Q: The site on this target has a single phenylalanine, set on a helix among many charged and polar neighbours. The target is holo-[acyl-carrier-protein] synthase from Erysipelotrichaceae, perhaps only one domain of it, and the binder is a nanobody. Here are the two sequences.

Target: MMRIGCDIVQIQRIRSSLAHKILSENEQRIYQTLKEQRAIEFLAGHFAAKEAVFKTLDKPVDFKDIEITYDQMGRPICNIENVQISISHEKEYAMAVALRVFL

Starting nanobody: QVQLQESGGGLVQAGGSLRLSCAKSGRTFGDLVIGWFRQAPGKEREFVAAIEWSDGSTNYADSVKGRFTILRDKGMNTAYLQMNSLEPEDTAVYYCAAIDYNTRLNRRRVFWGQGTQVTVSS

Folding the sequences together gives this model.
Amino acid sequence: MMRIGCDIVQIQRIRSSLAHKILSENEQRIYQTLKEQRAIEFLAGHFAAKEAVFKTLDKPVDFKDIEITYDQMGRPICNIENVQISISHEKEYAMAVALRVFL
Amino acid sequence: QVQLQESGGGLVQAGGSLRLSCAKSGRTFGDLVIGWFRQAPGKEREFVAAIEWSDGSTNYADSVKGRFTILRDKGMNTAYLQMNSLEPEDTAVYYCAAIDYNTRLNRRRVFWGQGTQVTVSS
Repeated sequence: MMRIGCDIVQIQRIRSSLAHKILSENEQRIYQTLKEQRAIEFLAGHFAAKEAVFKTLDKPVDFKDIEITYDQMGRPICNIENVQISISHEKEYAMAVALRVFL
Repeated sequence: QVQLQESGGGLVQAGGSLRLSCAKSGRTFGDLVIGWFRQAPGKEREFVAAIEWSDGSTNYADSVKGRFTILRDKGMNTAYLQMNSLEPEDTAVYYCAAIDYNTRLNRRRVFWGQGTQVTVSS
């Protein structure tokens, strides 16, 4: 059985104050190194990914507890078991897809 | 893959200066940020400074503004952290980090160095 979540966000609507609400400590460390546009794109992509992951879950989870990291190929991964994600940007939008596989 | 090697740590008296180096090797996607972080005993790793590799723009933690300067030398593939007016509270292991972006493929890689110890005595 599989469950899919998807989310799209408009990057220009993302406020930097969202970072304190949704980013884990590790994610905030990376965010702090980024300047203006790159920082907002990072935040938008991670927000979209966490929304997508949330839609695959049976119970609410604090977004700070959904941690997104990157593998050696640069692909985003999350800490939720059996969930894979993908994040994409195009100009004004960020979108993400999450796939949860039930064993 | 990117490799990072920190150097230049050591023991220094309060009020002194020290310059850390972070030599990078390996292929990058194209967009690169080099950053310094530090971790004191019993504390979480915290941001210190970062530099955009292409245009040299910088970003600093409030605790080090005016005392620390991050620089890069593209020819030597090296970033530097010049630390002036050092205080005992600056004692930590300093880590270099590279955030390597491929905007077209929407990929990000994060690499860490092994760290270099800085000890500031009073």

How does the nanobody meet that surface at the start?

A: The phenylalanine is the target's Phe42, and the binder's Arg108, in the long CDR3 loop, lies against it and Tyr70. Nearby in CDR3, Asn106 reaches the target's Ser88 and His89, Arg107 rests on Gly74 and Arg75, and Tyr101 covers Leu34 and Arg38. From CDR2, Glu52 pairs with Arg38, while the framework's Glu44 pairs with Arg29. Numbering simply runs along each chain, not by an antibody scheme. The structures and the effects on binding are all computed estimates, and no experiment has tested them.

Q: Start in CDR2, where the binder's Asn59 hydrogen-bonds to the backbone of the target's Gln32. Should the N59T mutant bind worse than the starting design?

A: No, about the same is predicted, so the starting design stays the best. Thr59 loses that hydrogen bond and only grazes Gln32 and Lys35. Elsewhere, the binder's Asp31 gains a salt bridge with the target's Arg38, which may offset the loss.

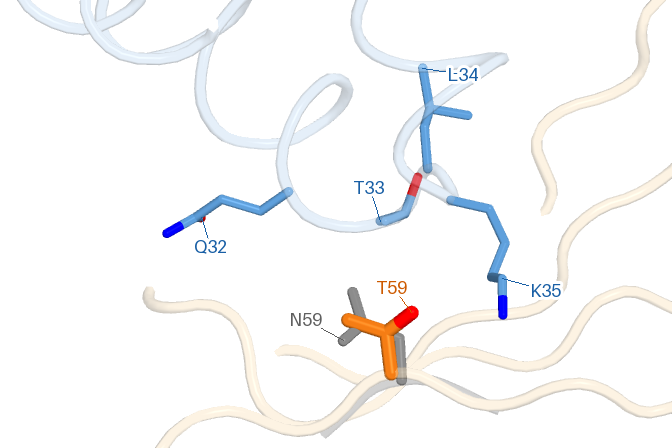
Close-up of N59T, with the old side chain in gray, the new one in orange and the target's Gln32, Thr33, Leu34 and Lys35 in blue. Only one of the repeated predictions is pictured each time, with dashes for its possible hydrogen bonds; the text goes by what most predictions agree on, which may be fewer bonds.

Q: What is the expected binding outcome of R107H, in CDR3, where the binder's Arg107 lies on Gly74 and close to the like-charged Arg75?

A: Probably unchanged binding, and the starting design is kept. His107 still covers the target's Gly74 and Arg75 and adds a hydrogen bond to the backbone of Met73. Against that, the binder's Tyr101 loses its packing on Leu34 and Arg38. The gain and the loss may roughly cancel.

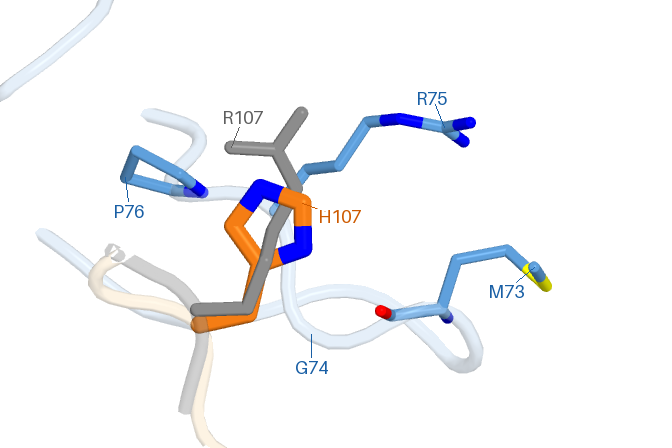
Close-up of R107H beside the target's Met73, Gly74, Arg75 and Pro76.

Q: True or false: with T58V, in CDR2, the binder no longer binds as well as the best design so far?

A: False; it is predicted to bind just as well, though no better, so the starting design remains in place. The binder's contact here is a hydrogen bond from the backbone of residue 58 to the target's Lys35, and Val58 keeps it. Swapping a side chain that makes no listed contact of its own would be expected to change little.

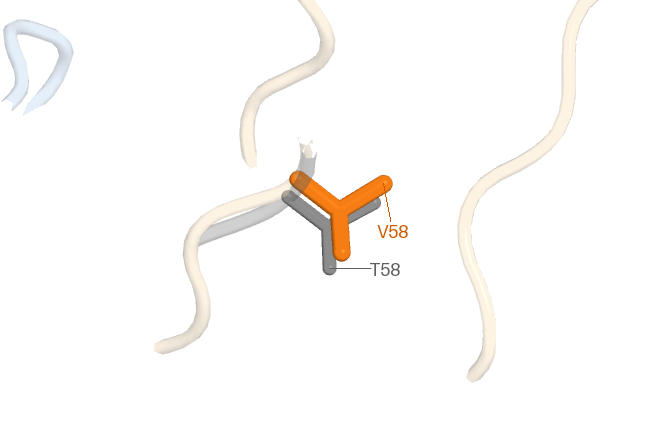
Close-up of T58V, where no target residue is close enough to be drawn.

Q: Now Y101D, in CDR3. Tyr101 packs on the target's Leu34 and Arg38. Is this substitution expected to improve, impair or maintain binding?

A: The prediction is an improvement, and the mutant becomes the best design so far. Asp101 gives up the packing on Leu34 but forms a salt bridge with the target's Arg38. The binder's Arg108 loses a hydrogen bond to Tyr70, and Arg109 its packing on Met73. Opposite charges meeting at Arg38 probably outweigh those losses.

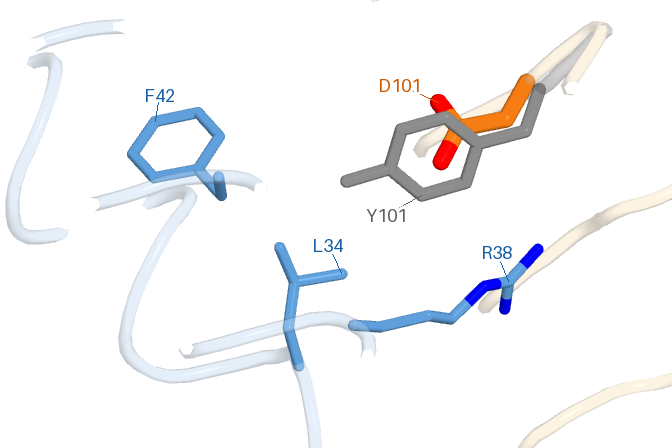
Close-up of Y101D beside the target's Leu34, Arg38 and Phe42.

Q: Next is R108K, at the CDR3 residue that lies against Phe42. Does it give better predicted affinity than the best design so far?

A: No, poorer affinity is predicted, and the Y101D mutant is kept. Lys108 still packs on the target's Phe42 and Tyr70, and its backbone still pairs with that of Gly74. The binder's Asp31 does lose a backbone hydrogen bond to Arg38, but the contacts at position 108 itself don't explain the drop.

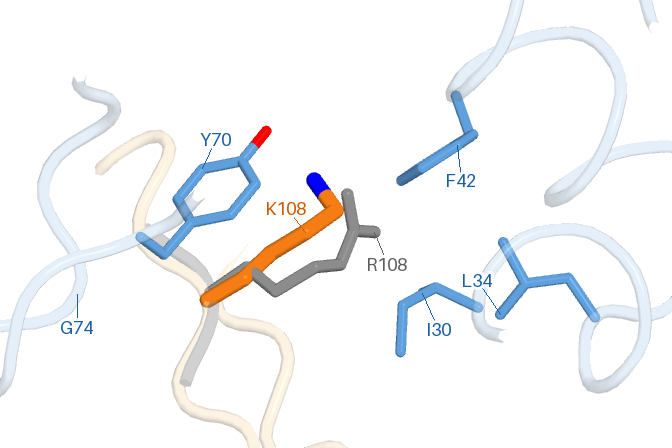
Close-up of R108K beside the target's Ile30, Leu34, Phe42, Tyr70 and Gly74.

Q: Further along CDR3, the binder's Asn106 hydrogen-bonds to the target's Ser88 and His89. Should the N106F mutant bind worse than the best design so far?

A: No, it is predicted to bind better, so N106F is carried forward. Phe106 trades those hydrogen bonds for broad packing on the target's Gly45, His46, Tyr70, Ile87 and His89. A large nonpolar ring probably suits this patch better than a small polar side chain. The binder's Arg45 loses its packing on Arg29, evidently at a bearable cost in the prediction.

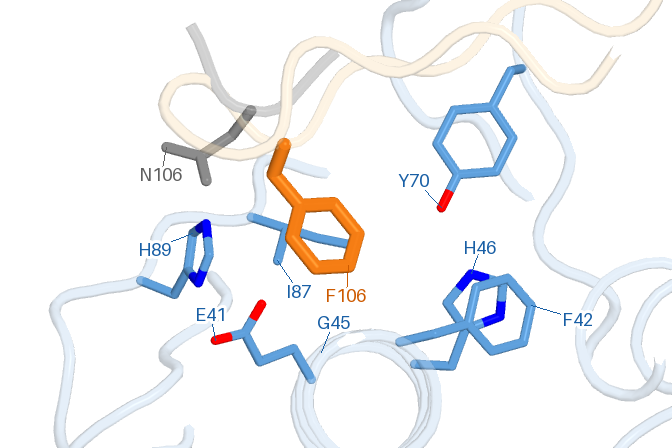
Close-up of N106F beside the target's Glu41, Phe42, Gly45, His46, Tyr70, Ile87 and His89.

Q: What is the expected outcome of R107L, back at the CDR3 residue that rests on the target's Gly74 and Arg75?

A: Probably diminished binding, so the N106F mutant remains the best. Leu107 packs on the same two target residues, and the binder's Arg45 even regains its packing on Arg29. The listed contacts therefore give no reason for the predicted loss.

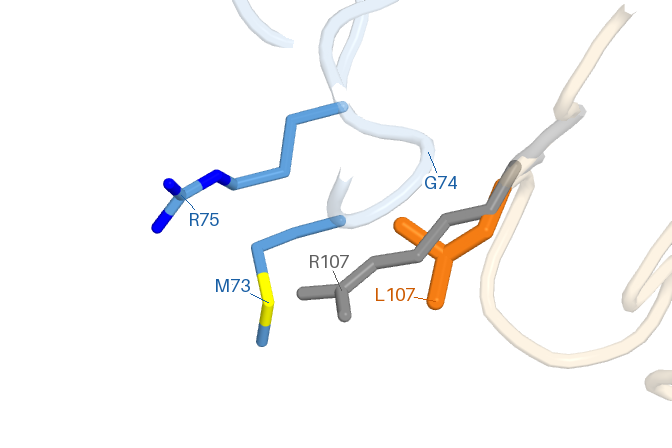
Close-up of R107L beside the target's Met73, Gly74 and Arg75.

Q: Consider V33K/F106H. The binder's Val33, in CDR1, packs on the target's Thr33, and Phe106 covers the patch around Gly45 and Ile87. True or false: this mutant no longer binds as well as the best design so far?

A: True, it is predicted to bind far less well, and it is dropped. The model doesn't place the mutant reliably on the target, so its new contacts can't be read. Putting a charge at position 33 and a smaller, more polar ring at 106 could each do harm, but the pair was not separated, so neither can be blamed alone.

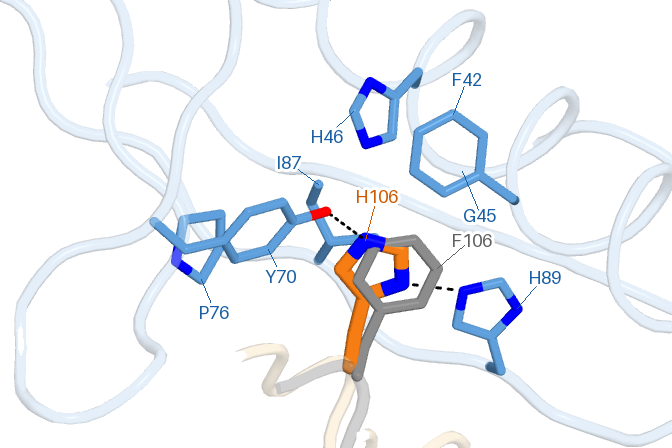
Close-up of F106H, from the V33K/F106H mutant, beside the target's Phe42, Gly45, His46, Tyr70, Pro76, Ile87 and His89.

Q: Estimate the effect of F29Y, in CDR1, where the binder's Phe29 only grazes the target's Met73.

A: Binding is predicted to hold steady, and the best design so far doesn't change. Tyr29 keeps no steady contact with the target, while the binder's Phe106 picks up packing on Phe42. A residue at the margin of the interface has little to lose, which fits the flat result.

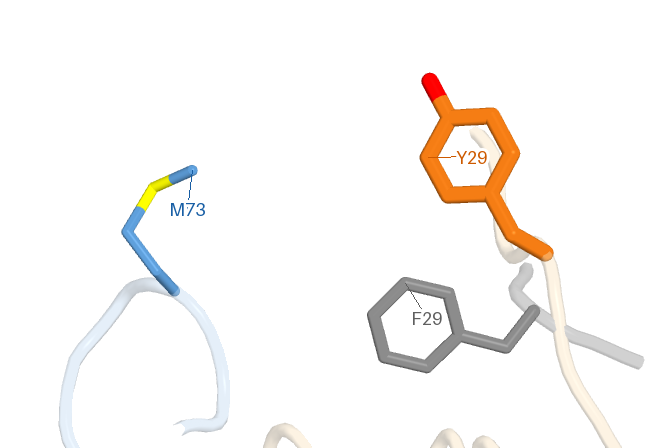
Close-up of F29Y beside the target's Met73.

Q: Return to position 108 with R108F. Arg108 packs on the target's Phe42 and Tyr70, hydrogen-bonds to Tyr70, and pairs by backbone with Gly74. Does phenylalanine give better predicted affinity than the best design so far?

A: Yes, better affinity is predicted, and R108F is carried forward. Phe108 keeps the backbone pairing with Gly74 and packs on the target's Ile30, Leu34, Arg38, Phe42 and Tyr70. Three hydrogen bonds disappear elsewhere, from the binder's Asp31, Thr58 and Asn59, while Asp55 gains a salt bridge with Lys35. A nonpolar aromatic ring probably fits beside Phe42 and Ile30 better than a charged chain.

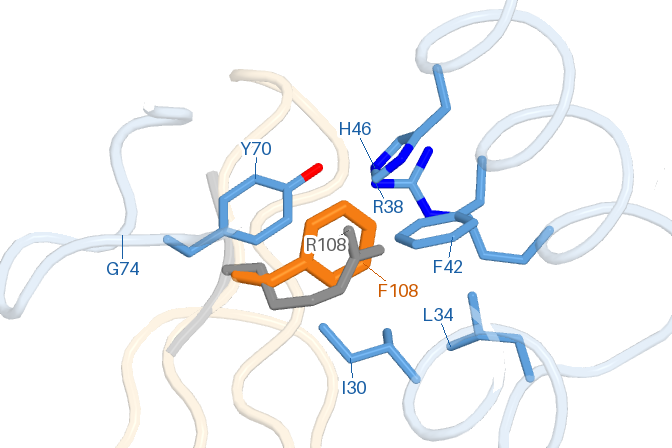
Close-up of R108F beside the target's Ile30, Leu34, Arg38, Phe42, His46, Tyr70 and Gly74.

Q: T103K/F106L changes two CDR3 residues. Thr103 packs on the target's Arg38 and hydrogen-bonds through its backbone to His89, while Phe106 covers Phe42, Gly45, His46, Ile87 and His89. Should this mutant bind worse than the best design so far?

A: Yes, far worse by the prediction, so the R108F mutant stays. Lys103 brings a positive charge up to the target's Arg38, and Leu106 reaches only Ser88 and His89. Like charges and lost packing are both plausible causes, but the two substitutions came together and can't be ranked.

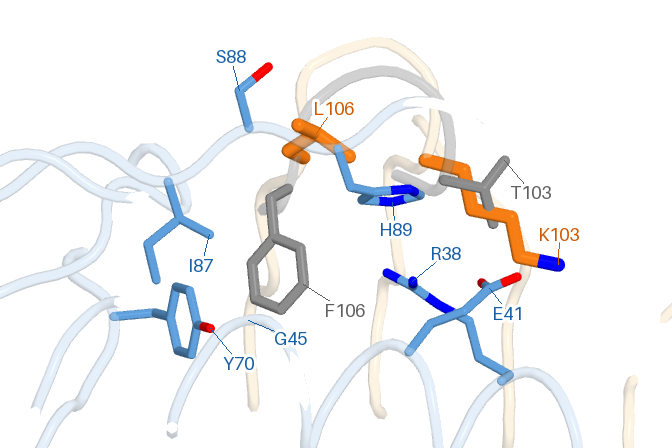
Close-up of T103K/F106L beside the target's Arg38, Glu41, Gly45, Tyr70, Ile87, Ser88 and His89.

Q: What is the expected outcome of N59I/D101Y? The binder's Asn59 now merely grazes Gln32, Thr33 and Leu34, while Asp101 holds its salt bridge with the target's Arg38.

A: Better binding is predicted, and this mutant becomes the best design so far. Ile59 packs on the target's Leu34, and Tyr101 packs on Leu34 and Arg38. The binder's Asp31 now makes a salt bridge with Arg38, and Thr103 contacts Glu41. Asp31 may stand in for the charge lost at 101, but the predicted gain belongs to the pair and can't be assigned to either substitution.

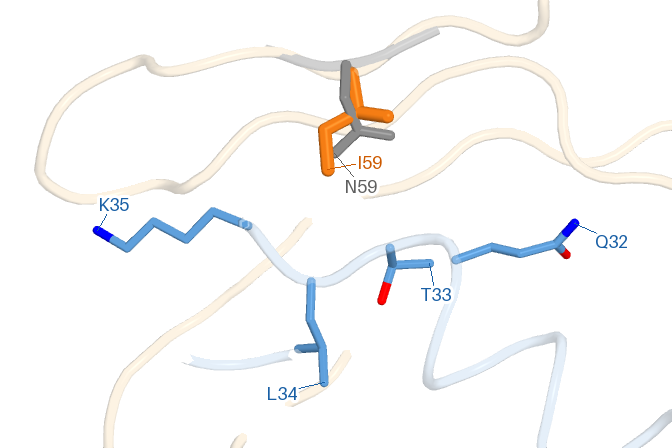
Close-up of N59I, from the N59I/D101Y mutant, beside the target's Gln32, Thr33, Leu34 and Lys35.

Q: True or false: with F106Y, which adds a hydroxyl to the CDR3 ring, the binder no longer binds as well as the best design so far?

A: True, it is predicted to bind less well, and Phe106 is kept. Tyr106 gains hydrogen bonds to the backbone of the target's Glu41 and Gly45 but loses the packing on His46. The binder's Asp31 also loses its salt bridge with Arg38. The added polar group probably costs more than its hydrogen bonds return.

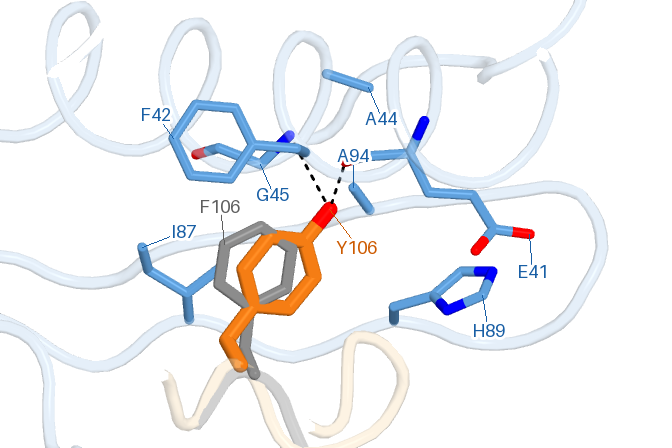
Close-up of F106Y beside the target's Glu41, Phe42, Ala44, Gly45, Ile87, His89 and Ala94.

Q: Is I59L, in CDR2, expected to improve, impair or maintain binding, given that Ile59 packs on the target's Leu34?

A: The prediction is no real change, so the best design so far stands. Leu59 still packs on Leu34 and adds Thr33. The two side chains are alike in size and polarity, so a similar result is reasonable.

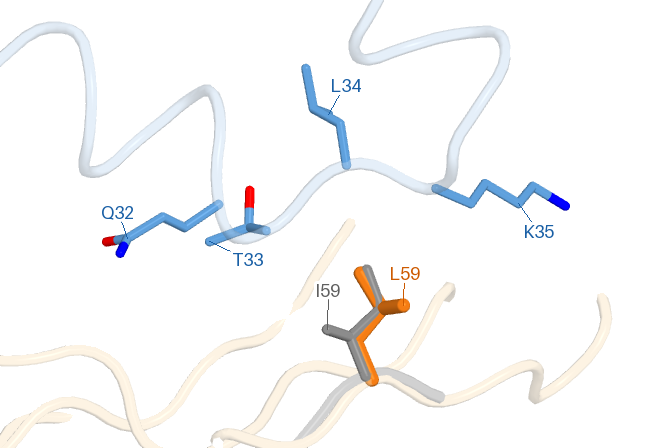
Close-up of I59L beside the target's Gln32, Thr33, Leu34 and Lys35.

Q: At the end of CDR3, the binder's Val110 packs on the target's Ile30. Does V110L give better predicted affinity than the best design so far?

A: No, about equal affinity is predicted, and Val110 stays. Leu110 has only a loose hold on Ile30, while the binder's Arg109 gains packing on Gly74. The new contact may make up for the weakened one.

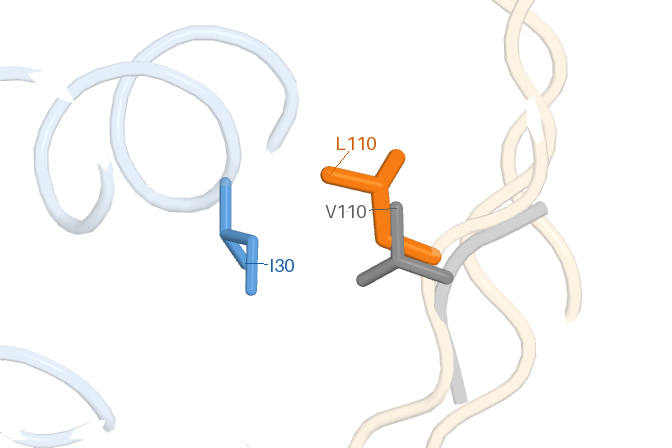
Close-up of V110L beside the target's Ile30.

Q: Take T103I alone. Thr103 packs on the target's Arg38 and Glu41, hydrogen-bonds to Glu41, and bonds through its backbone to His89. Should this mutant bind worse than the best design so far?

A: No, about the same is predicted, and Thr103 is retained. Ile103 keeps the packing on Arg38 and Glu41 but loses both hydrogen bonds, and the binder's Asp31 loses its salt bridge with Arg38. The contacts suggest a loss that the prediction doesn't show.

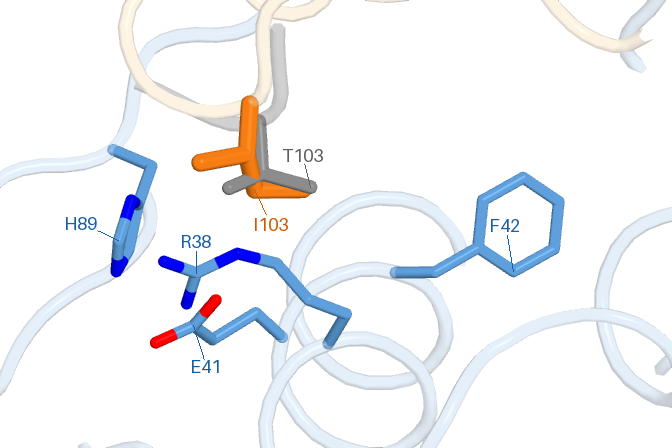
Close-up of T103I beside the target's Arg38, Glu41, Phe42 and His89.

Q: What is the expected outcome of I59T, which puts a smaller, more polar side chain opposite the target's Leu34?

A: Probably unchanged binding, so the best design so far is still the N59I/D101Y mutant. Thr59 merely grazes Gln32 and Leu34. The packing from Ile59 therefore seems to contribute little by itself.

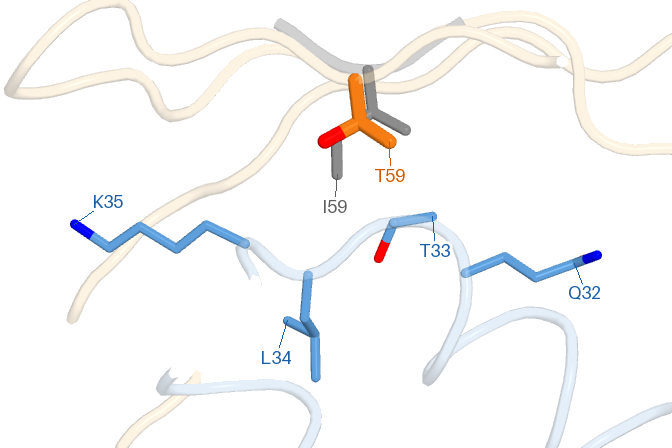
Close-up of I59T beside the target's Gln32, Thr33, Leu34 and Lys35.

Q: True or false: with L105Y, in CDR3, where Leu105 only skims the target's Ile87, the binder no longer binds as well as the best design so far?

A: False; it is predicted to bind just as well, but without a gain, so Leu105 stays. Tyr105 touches Ile87 as lightly as leucine does, which fits the unchanged result.

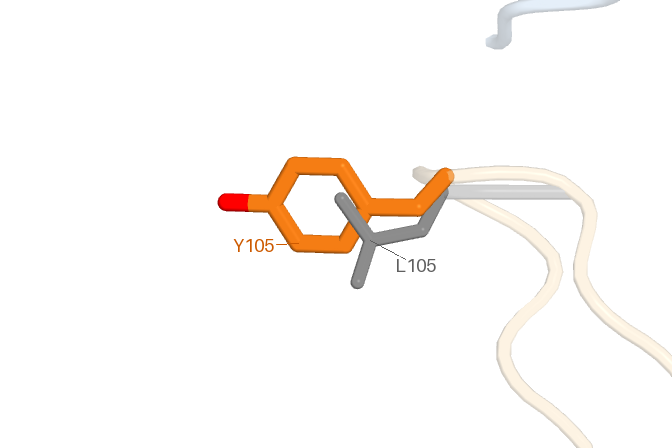
Close-up of L105Y, where no target residue is close enough to be drawn.

Q: Which design stands at the end?

A: The N59I/D101Y mutant, which is predicted to bind far better than the starting design. Position 101 is back to its original tyrosine, so the net changes are N59I, N106F and R108F.

Final nanobody: QVQLQESGGGLVQAGGSLRLSCAKSGRTFGDLVIGWFRQAPGKEREFVAAIEWSDGSTIYADSVKGRFTILRDKGMNTAYLQMNSLEPEDTAVYYCAAIDYNTRLFRFRVFWGQGTQVTVSS

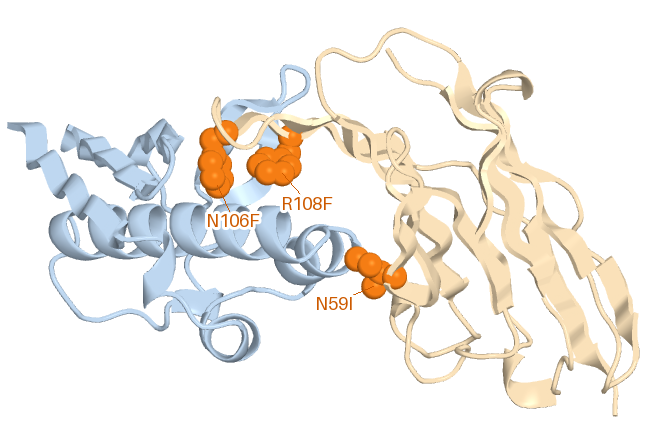
The whole final complex, with the target in pale blue, the binder in pale orange and the side chains that differ from the start as orange spheres.

Q: So what does this target want from a binder?

A: The predictions favor two phenylalanines in CDR3. At 106, a large nonpolar ring covers the target's Phe42, Gly45, His46 and Ile87. Asparagine and tyrosine are both predicted to do worse there, and histidine and leucine appear only in double mutants predicted to be much weaker, so their own share is uncertain. At 108, phenylalanine beside Ile30, Phe42 and Tyr70 is favored over arginine, and lysine falls below arginine.

Q: And around Arg38 and Arg75?

A: Arg38 accepts more than one answer. Aspartate at 101 is predicted to help in the early design, yet tyrosine returns in a better one, alongside N59I and with the binder's Asp31 supplying a negative charge. Bringing lysine to 103 is a risk, though it was tried only together with F106L. Near Arg75, the predictions favor keeping arginine at 107: histidine does about as well in the starting design, but leucine does worse later.

Q: Where is there freedom, and what should be avoided?

A: Single substitutions at 29, 58, 59, 103, 105 and 110 change little in the predictions, so they are poor places to look for large gains. The predictions advise against adding polarity to the ring at 106 or placing lysine at 108, and they urge caution with lysine at 33, which was tried only alongside F106H. The binder's Glu44, near Arg29, and its Glu52 and Asp55, near Lys35, look well matched in charge, but none of them was varied, so their importance remains open.